# Fitting a minibinder to an alpha/beta hydrolase

This site on an alpha/beta hydrolase poses a mixed chemical problem: a binder must cover exposed aromatic and other nonpolar side chains while accommodating the aspartates and arginines beside them. All structures and binding effects here are computed predictions, not experimental measurements.

Target sequence: MMFPIENNDTFLLFFHGLDSSNETSKYTCITREPKYCQTVNYRESFAEIFEIYDALIREKIAQYPRVVLAGHSLGGWFANHFAHTYNLRALLIAPCVYPSEVLADRIPDVADMKLSFPTTNTEMVRVMVEVDDESLDVAVAKRTLVDLPDSWDVDYFAGGHHRIARSSDVWYHVTHLCEDPIVWMDESTYHGED

Starting minibinder, 91 residues: MSKEDRRLLREIGTLLYFVVRSLSEEAREELKELFRIAANDPEAREEFRKIHRDMRRDMDFDEESDEEERAEFRRKFGAKIAAFLLKFARR

In silico complex, binder last:
């Protein structure tokens, strides 16, 4: 099996979704290190999870030159929120764009929170969205992901519900964000605005 | 070179980093020439975009995929690069 060379200067923090854990295949399929995913229970204390994730992010920012955030569904909302806050690169896998609206019936204290999904982060942000998903959350995501900065890229994919995102696509985007692929190409090869 | 062109070259670099980890010096020099052609030739840039799209679509493997599947992906990518060089390096 071929693995990317690990970039020890970059730390990957992963946020799992509602009713999930650090055992999700979307996290475990990522073979590069260092990485971390904290299992949390969004249903018990949603507000405390902000503090848990913020402390983790600040710890890694102090230890590593680059921290990249990734998250699935509700974790994608958190990844976007903190990537905006700290000006970080992020991978958003089928992110929940408006948790206050779509998760109000499932998480007791989220309905009254003013949760936004900013799209002005100028760092590289990769977003994976399934085009065949007709849920309200996906429809809202499609309307929100317009007029994005050039540093954003939205990867619309079609697929079965049990494999919302291919492991290879997750690997591709993680590699793109974490491993600095420009090192493979001599900048003297580019003849743009030298 | 536009922001879109630089983004495309970074995407191709990701495929190289992910798929082709060890290149001979000769192969690396050929890739550099290929990128120089793409930077100055809109038709060649469009062909790079096609290569990237096709390889992204065909990259469907995980931790449980065997080495033969990965090796076949590498051969397919190499063939596309060879065809690109035949088409554009002679111009």
């Amino acid at each position: 099996m071929m693995f990317p060379i690990e970039n020890n200067d970059t730390f990957l923090l992963f946020f799992h979704g509602l009713d999930s854990s650090n055992e999700t295949s979307k996290y475990t399929c990522i073979t590069r290190e260092p990485k971390y995913c904290q299992t949390v229970n969004y249903r018990e204390s949603f507000a405390e999870i902000f503090e848990i994730y913020d402390a983790l992010i600040r710890e890694k920012i102090a230890q590593y030159p680059r921290v990249v955030l990734a998250g699935h569904s509700l974790g994608g909302w958190f990844a976007n929120h903190f990537a905006h806050t700290y000006n970080l690169r992020a991978l958003l896998i089928a992110p929940c764009v408006y948790p206050s609206e779509v998760l109000a019936d499932r998480i007791p204290d989220v309905a009254d929170m003013k949760l936004s999904f900013p799209t002005t982060n100028t760092e590289m942000v990769r977003v994976m969205v399934e085009v065949d998903d007709e849920s309200l959350d996906v429809a809202v995501a499609k309307r929100t992901l317009v007029d994005l900065p050039d540093s954003w890229d939205v990867d619309y994919f079609a697929g079965g519900h049990h494999r919302i995102a291919r492991s290879s696509d997750v690997w591709y985007h993680v590699t793109h964000l974490c491993e600095d692929p420009i090192v493979w190409m001599d900048e003297s090869t580019y003849h743009g605005e030298d | 070179m536009s922001k879109e062109d630089r983004r495309l070259l970074r995407e191709i670099g990701t495929l190289l980093y992910f798929v082709v980890r060890s290149l001979s010096e000769e192969a690396r020099e050929e890739l550099k020439e290929l990128f120089r052609i793409a930077a100055n030739d809109p038709e060649a840039r469009e062909e790079f975009r096609k290569i990237h799209r096709d390889m992204r679509r065909d990259m469907d493997f995980d931790e449980e995929s065997d080495e033969e599947e990965r090796a076949e992906f590498r051969r397919k990518f190499g063939a596309k690069i060879a065809a690109f060089l035949l088409k554009f390096a002679r111009r």

The binder's first helix lies against target Y172, T175 and H176. Its second reaches target M185 and T189, while its third helix and the following loop meet target R166.

## Round 1

Q: Is the E11->N, R28->E variant a stronger or weaker binder than the starting design?

A: Stronger, by prediction, and it becomes the running best. In the binder's first helix, E11 forms a salt bridge with target R126 but sits near the like-charged target D153. Neutral asparagine hydrogen-bonds to both, plausibly relieving repulsion. Binder position 28 only grazes target W184 either way. The pose also shifts, and neither mutation can take sole credit.

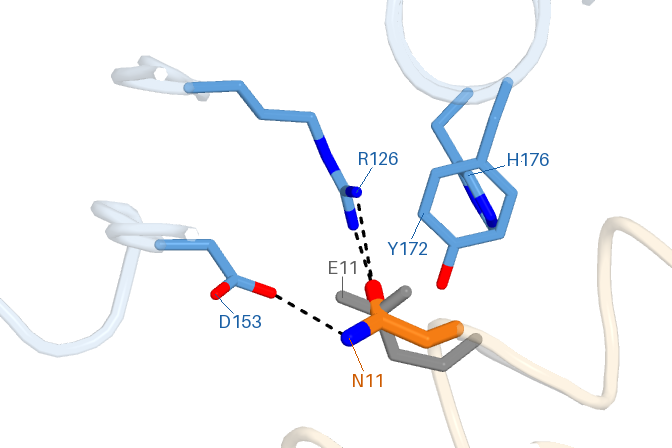
E11->N beside target R126, D153, Y172 and H176, with the old side chain gray, the new one orange and target residues blue. Only one of the repeated predictions is pictured each time, with dashes for its possible hydrogen bonds; the text goes by what most predictions agree on, which may be fewer bonds.

## Round 2

Q: Is F18->M with R21->E something I'd regret ordering?

A: No, predicted binding improves, and both carry forward. Binder F18 rests against target I5, T175 and E179; in a shifted pose, M18 meets target W171, Y172 and T175. Flexible methionine may fit this aromatic patch better, though its effect is not isolated. Binder loop position 21 has no lasting contact before or after.

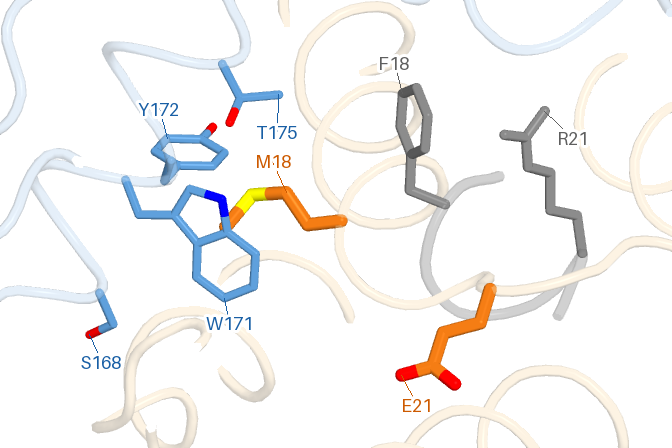
F18->M and R21->E with target S168, W171, Y172 and T175, the old binder overlaid on the new pose.

## Round 3

Q: If we make M59->A, do we lose affinity?

A: Yes, predicted affinity falls, so M59 stays. This binder loop residue lies against target S168 and makes a backbone hydrogen bond to it. Alanine keeps only a glancing contact, suggesting that a larger side chain helps position the loop.

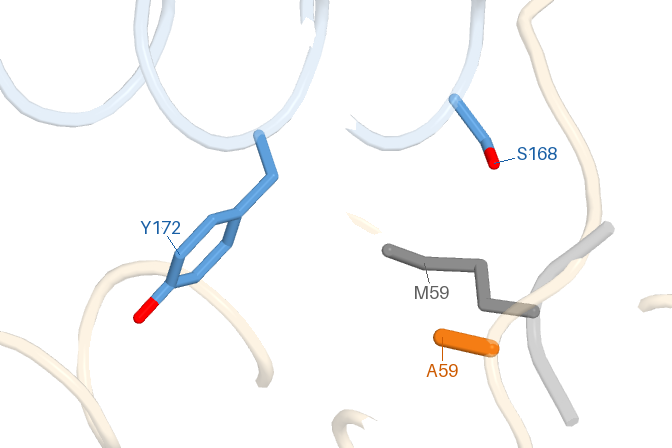
M59->A beside target S168 and Y172.

## Round 4

Q: What happens to binding when the binder carries M59->L?

A: Binding is predicted to improve, and L59 joins the running best. Leucine gives up methionine's packing against target S168 but keeps the backbone hydrogen bond and adds another to target R166. Its branched bulk may settle the loop where the backbone reaches both.

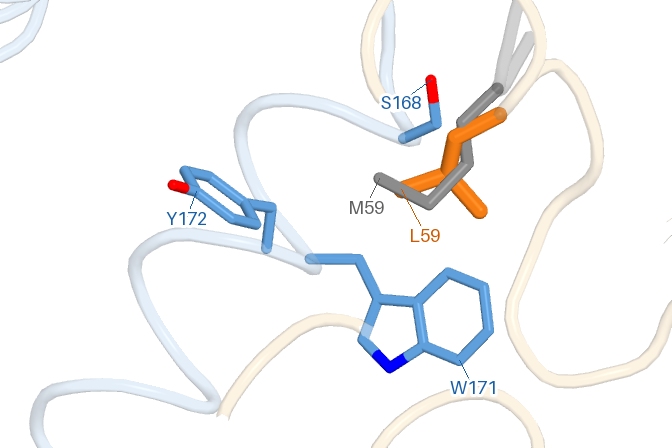
M59->L beside target S168, W171 and Y172.

## Round 5

Q: Is the D60->G variant stronger or weaker than the running best?

A: Much weaker in the prediction, so it is dropped. Binder D60 leans on target R166, whereas the variant cannot be placed reliably. Glycine removes that side chain and may loosen the loop.

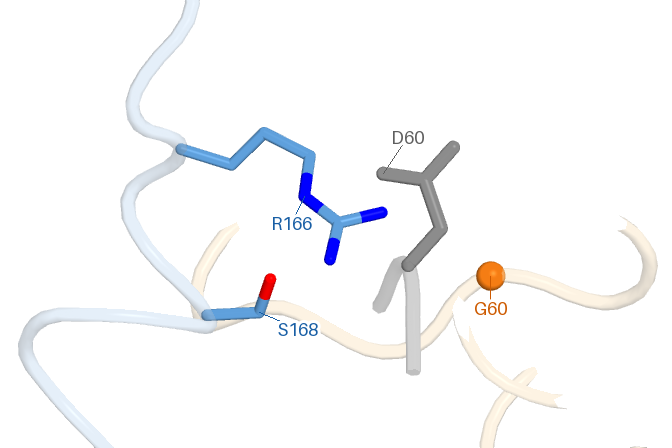
D60->G overlaid on the earlier pose, beside target R166 and S168.

## Round 6

Q: Would I regret ordering D5->H with D62->W?

A: Probably; modelled binding gets far worse, and neither is kept. Binder D5 has no stable target partner, and binder D62 only brushes target W171. The variant has no dependable pose, and these sparse contacts do not explain the loss.

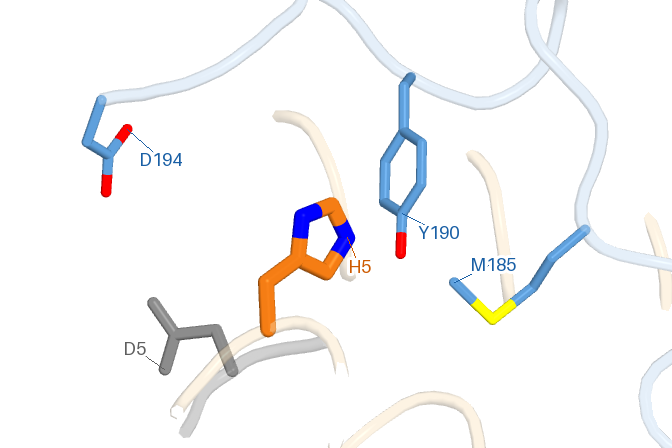
D5->H overlaid on the earlier pose, near target M185, Y190 and D194.

## Round 7

Q: If we make K3->R and F35->V, do we lose affinity?

A: Yes, computed affinity falls sharply, and both are discarded. Arginine preserves lysine's salt bridge to target D150. In the binder's second helix, position 35 trades target W184 for M185 and T189, while binder L9 loses target M185. That makes valine the likelier cause, though this pair cannot prove it.

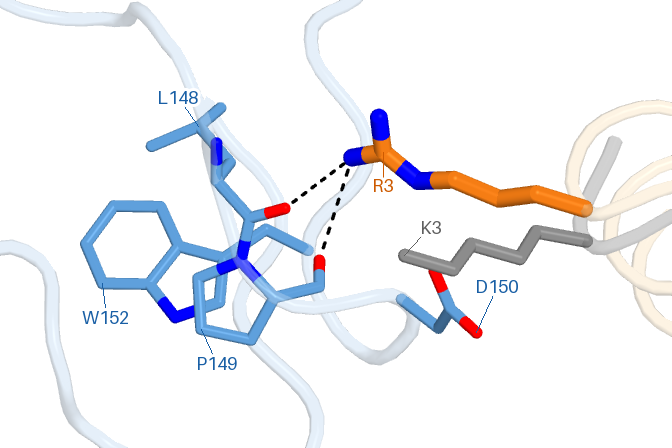
K3->R beside target L148, P149, D150 and W152.

## Round 8

Q: What happens to binding with L9->A and R36->S?

A: Predicted binding deteriorates greatly, so the running best stands. Binder L9 contacts target M185, while binder R36 has no regular partner. The variant's placement is uncertain; shrinking a nonpolar contact may matter, but either mutation could contribute.

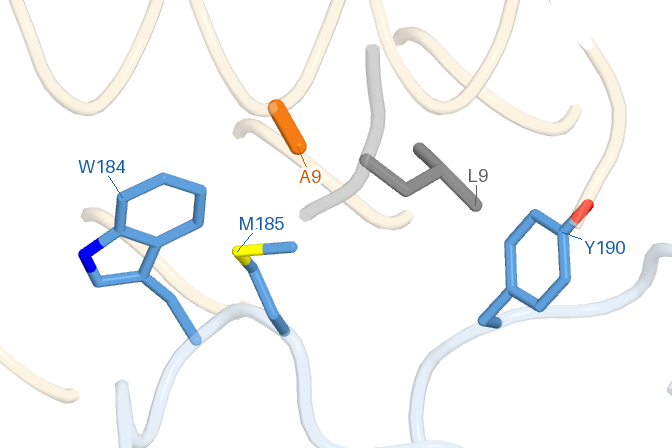
L9->A beside target W184, M185 and Y190.

## Round 9

Q: Does G13->L with D60->G make a stronger or weaker binder?

A: A far weaker one, as modelled, and neither is retained. Binder G13 skims target P181 and W184, whereas leucine presses against target I182, W184 and M185. Binder G60 hardly reaches target R166. Since D60->G is harmful alone, leucine's share is unclear here.

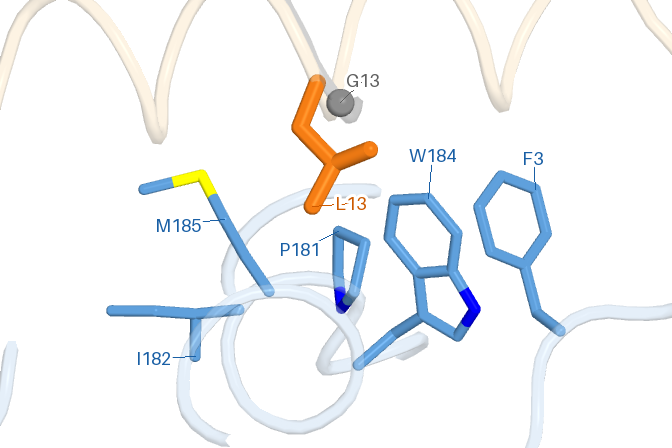
G13->L beside target F3, P181, I182, W184 and M185.

## Round 10

Q: Is F35->V alone something I'd regret ordering?

A: Probably; predicted binding gets much worse, so F35 stays. Valine again exchanges target W184 for M185 and T189, and binder L9 again loses target M185. This mutation could account for round 7 by itself, perhaps because valine cannot replace an aromatic ring against tryptophan.

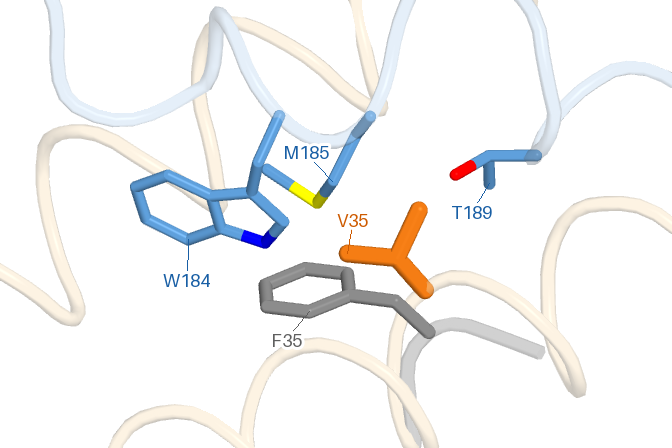
F35->V beside target W184, M185 and T189.

## Round 11

Q: Do L31->S and S65->F cost us affinity?

A: Yes, expected affinity drops steeply, and both are set aside. Neither original binder residue holds a steady target contact, and the variant lacks a trustworthy pose. An effect on the binder's own fold is possible, but the contacts offer no explanation.

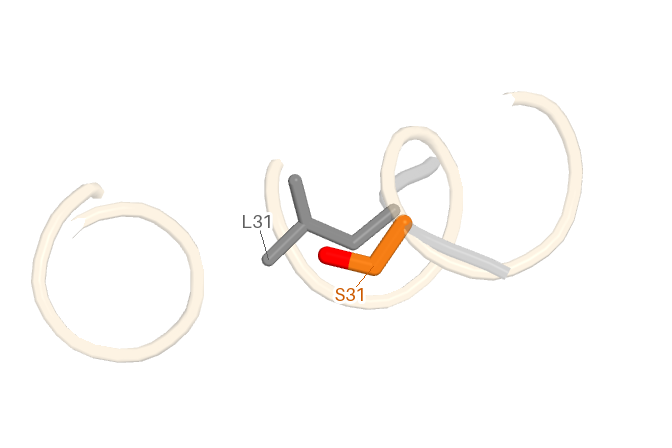
L31->S overlaid on the earlier pose, with no target residue close enough to draw.

## Round 12

Q: What happens when the binder carries G13->N and L15->I?

A: Modelled binding deteriorates severely, and neither carries forward. Binder position 15 touches target Y172 either way. Asparagine lies against target P181 and M185, where glycine makes little contact, and binder R6 loses target Y190. Crowding at position 13 is plausible, but isoleucine may also contribute.

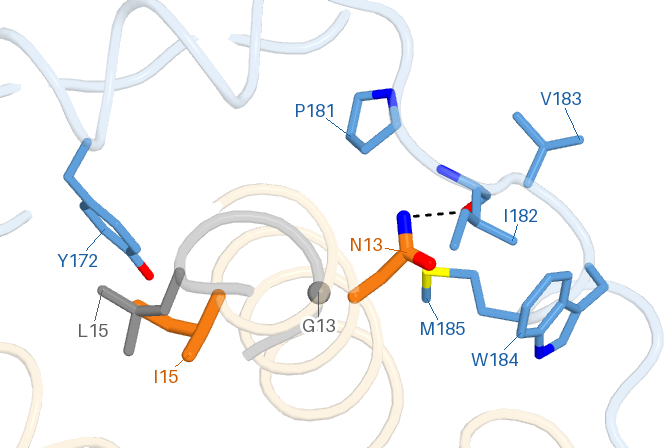
G13->N and L15->I with target Y172 and P181 through M185.

## Round 13

Q: Is S65->F alone stronger or weaker than the running best?

A: Far weaker, by prediction, so S65 stays. This binder loop serine has no persistent target contact, yet phenylalanine leaves the complex without a reliable pose. The contacts do not say why. This mutation could account for round 11, leaving the effect of L31->S unknown.

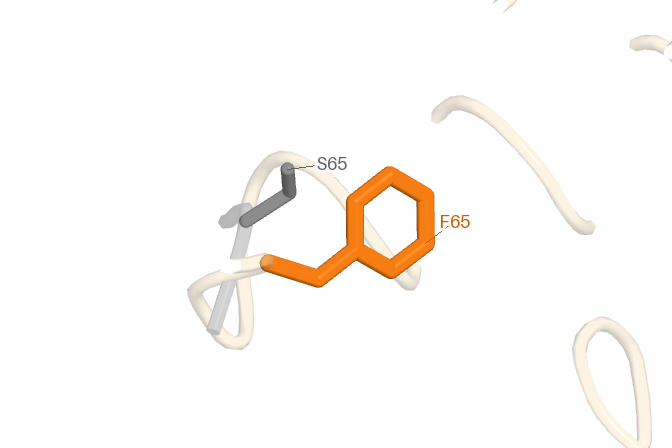
S65->F, with no target residue close enough to draw.

## Round 14

Q: Would I regret ordering R56->T with D60->H?

A: Probably; computed binding gets far worse, and both are dropped. In the binder's third helix, R56 forms salt bridges with target D155 and D169 and a backbone hydrogen bond to target R166. Short, neutral threonine loses all of these, keeping only contact with target Y172. Histidine also loosens position 60's contact with target R166. Lost charge pairing is a likely contributor, though not isolated.

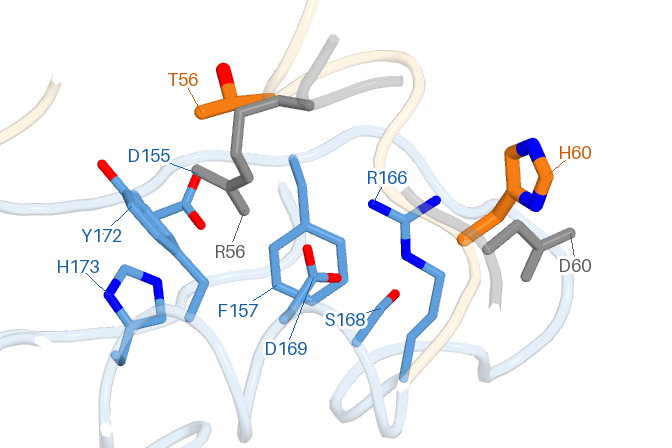
R56->T and D60->H among target residues including D155, R166, D169 and Y172.

## Round 15

Q: If we make only G13->L, do we lose affinity?

A: Yes, predicted affinity falls a long way, so G13 stays. Leucine replaces glycine's faint contacts with packing against target P181 and M185, as asparagine does. Added contact need not help: the first helix may require this space to sit close to the target.

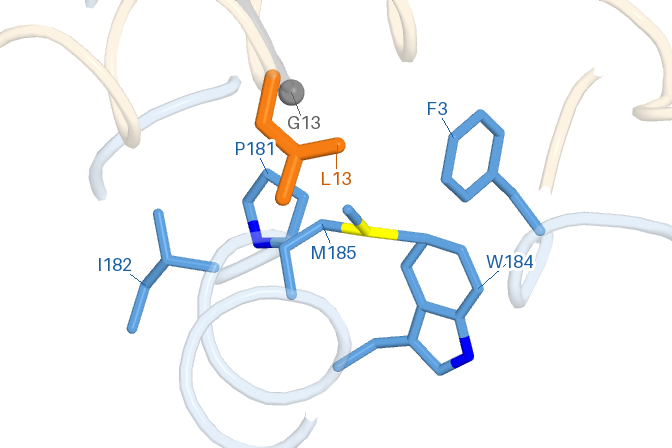
G13->L near target F3, P181, I182, W184 and M185.

## Round 16

Q: What happens to binding with F35->M?

A: It is predicted to deteriorate sharply, so F35 remains. Like valine, methionine meets target M185 and T189 instead of W184. Binder L9 loses target M185, and binder R6 loses target Y190. Both replacements suggest that being nonpolar is insufficient and the ring's shape matters.

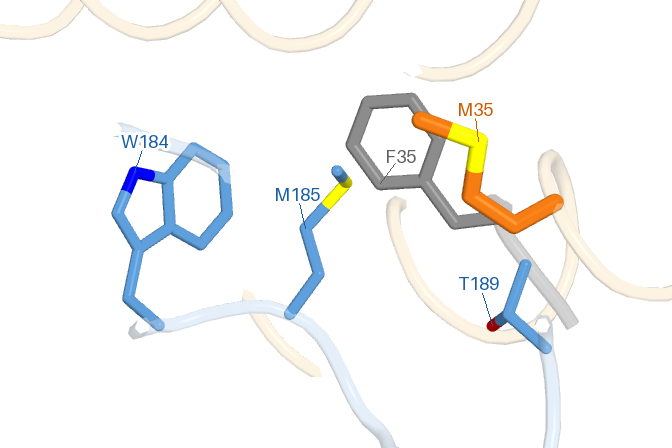
F35->M beside target W184, M185 and T189.

## Round 17

Q: Is the R10->E variant a stronger or weaker binder?

A: Neither; it is predicted to be about on par, and the running best keeps R10. Arginine grazes target D150 and H176, and glutamate grazes target H176 and V183. Such light contact may explain why charge reversal is tolerated, even though binder R6 loses target Y190.

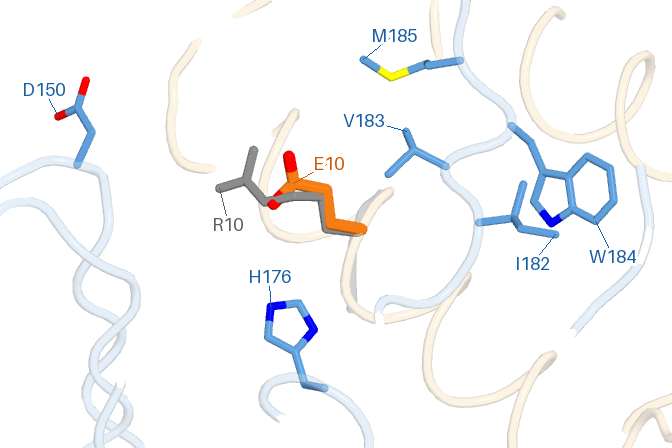
R10->E near target D150, H176 and I182 through M185.

## Round 18

Q: Is R6->K with R10->I something I'd regret ordering?

A: Probably; predicted binding gets much worse, and neither is adopted. Binder R6 forms a salt bridge with target D150 and rests on target Y190, while binder R10 makes little contact. Shorter lysine may not reproduce R6's interactions, but with paired mutations and no credible pose, the cause remains open.

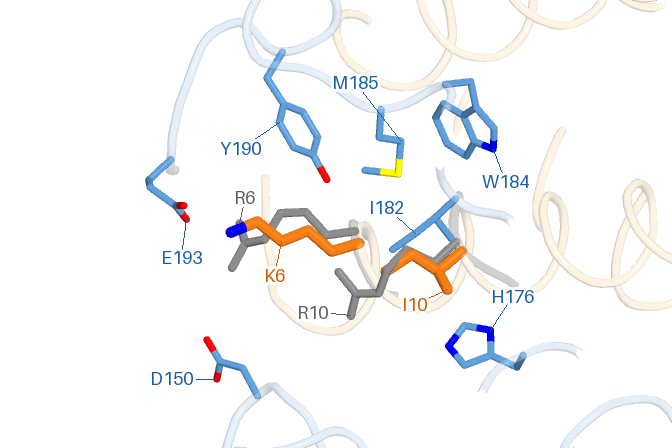
R6->K and R10->I overlaid on the earlier pose, near target residues including D150, H176 and Y190.

## The resulting design

The overall best comes from round 4 and carries E11->N, F18->M, R21->E, R28->E and M59->L. It is predicted to bind far better than the start, with a confidently modelled interface.

Final sequence: MSKEDRRLLRNIGTLLYMVVESLSEEAEEELKELFRIAANDPEAREEFRKIHRDMRRDLDFDEESDEEERAEFRRKFGAKIAAFLLKFARR

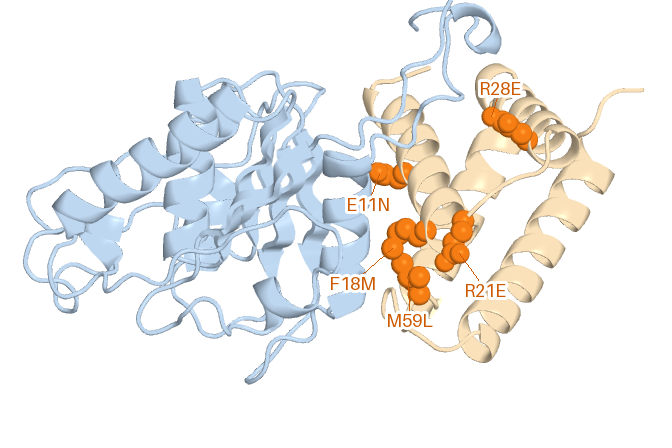
The final complex, with the target pale blue, the binder pale orange and side chains changed from the start as orange spheres.

## What this target wants

The predictions favor a binder helix that covers target W171, Y172 and T175 with T14, L15, Y17 and flexible M18, and places neutral, polar N11 between target R126 and D153. The evidence for N11 and M18 comes from paired mutations.

Around this core, they favor positive binder side chains facing acids: K3 and R6 at target D150, and R56 at target D155 and D169. The favored binder also sets aromatic F35 against target W184 and nonpolar L9 against target M185, with L59 and D60 holding its loop beside target R166.

Binder position 10 tolerates charge reversal. The predictions argue against bulk at binder position 13, losing the ring at 35, trimming 59 or 60, and phenylalanine at 65, even though the serine there makes no steady contact with the target.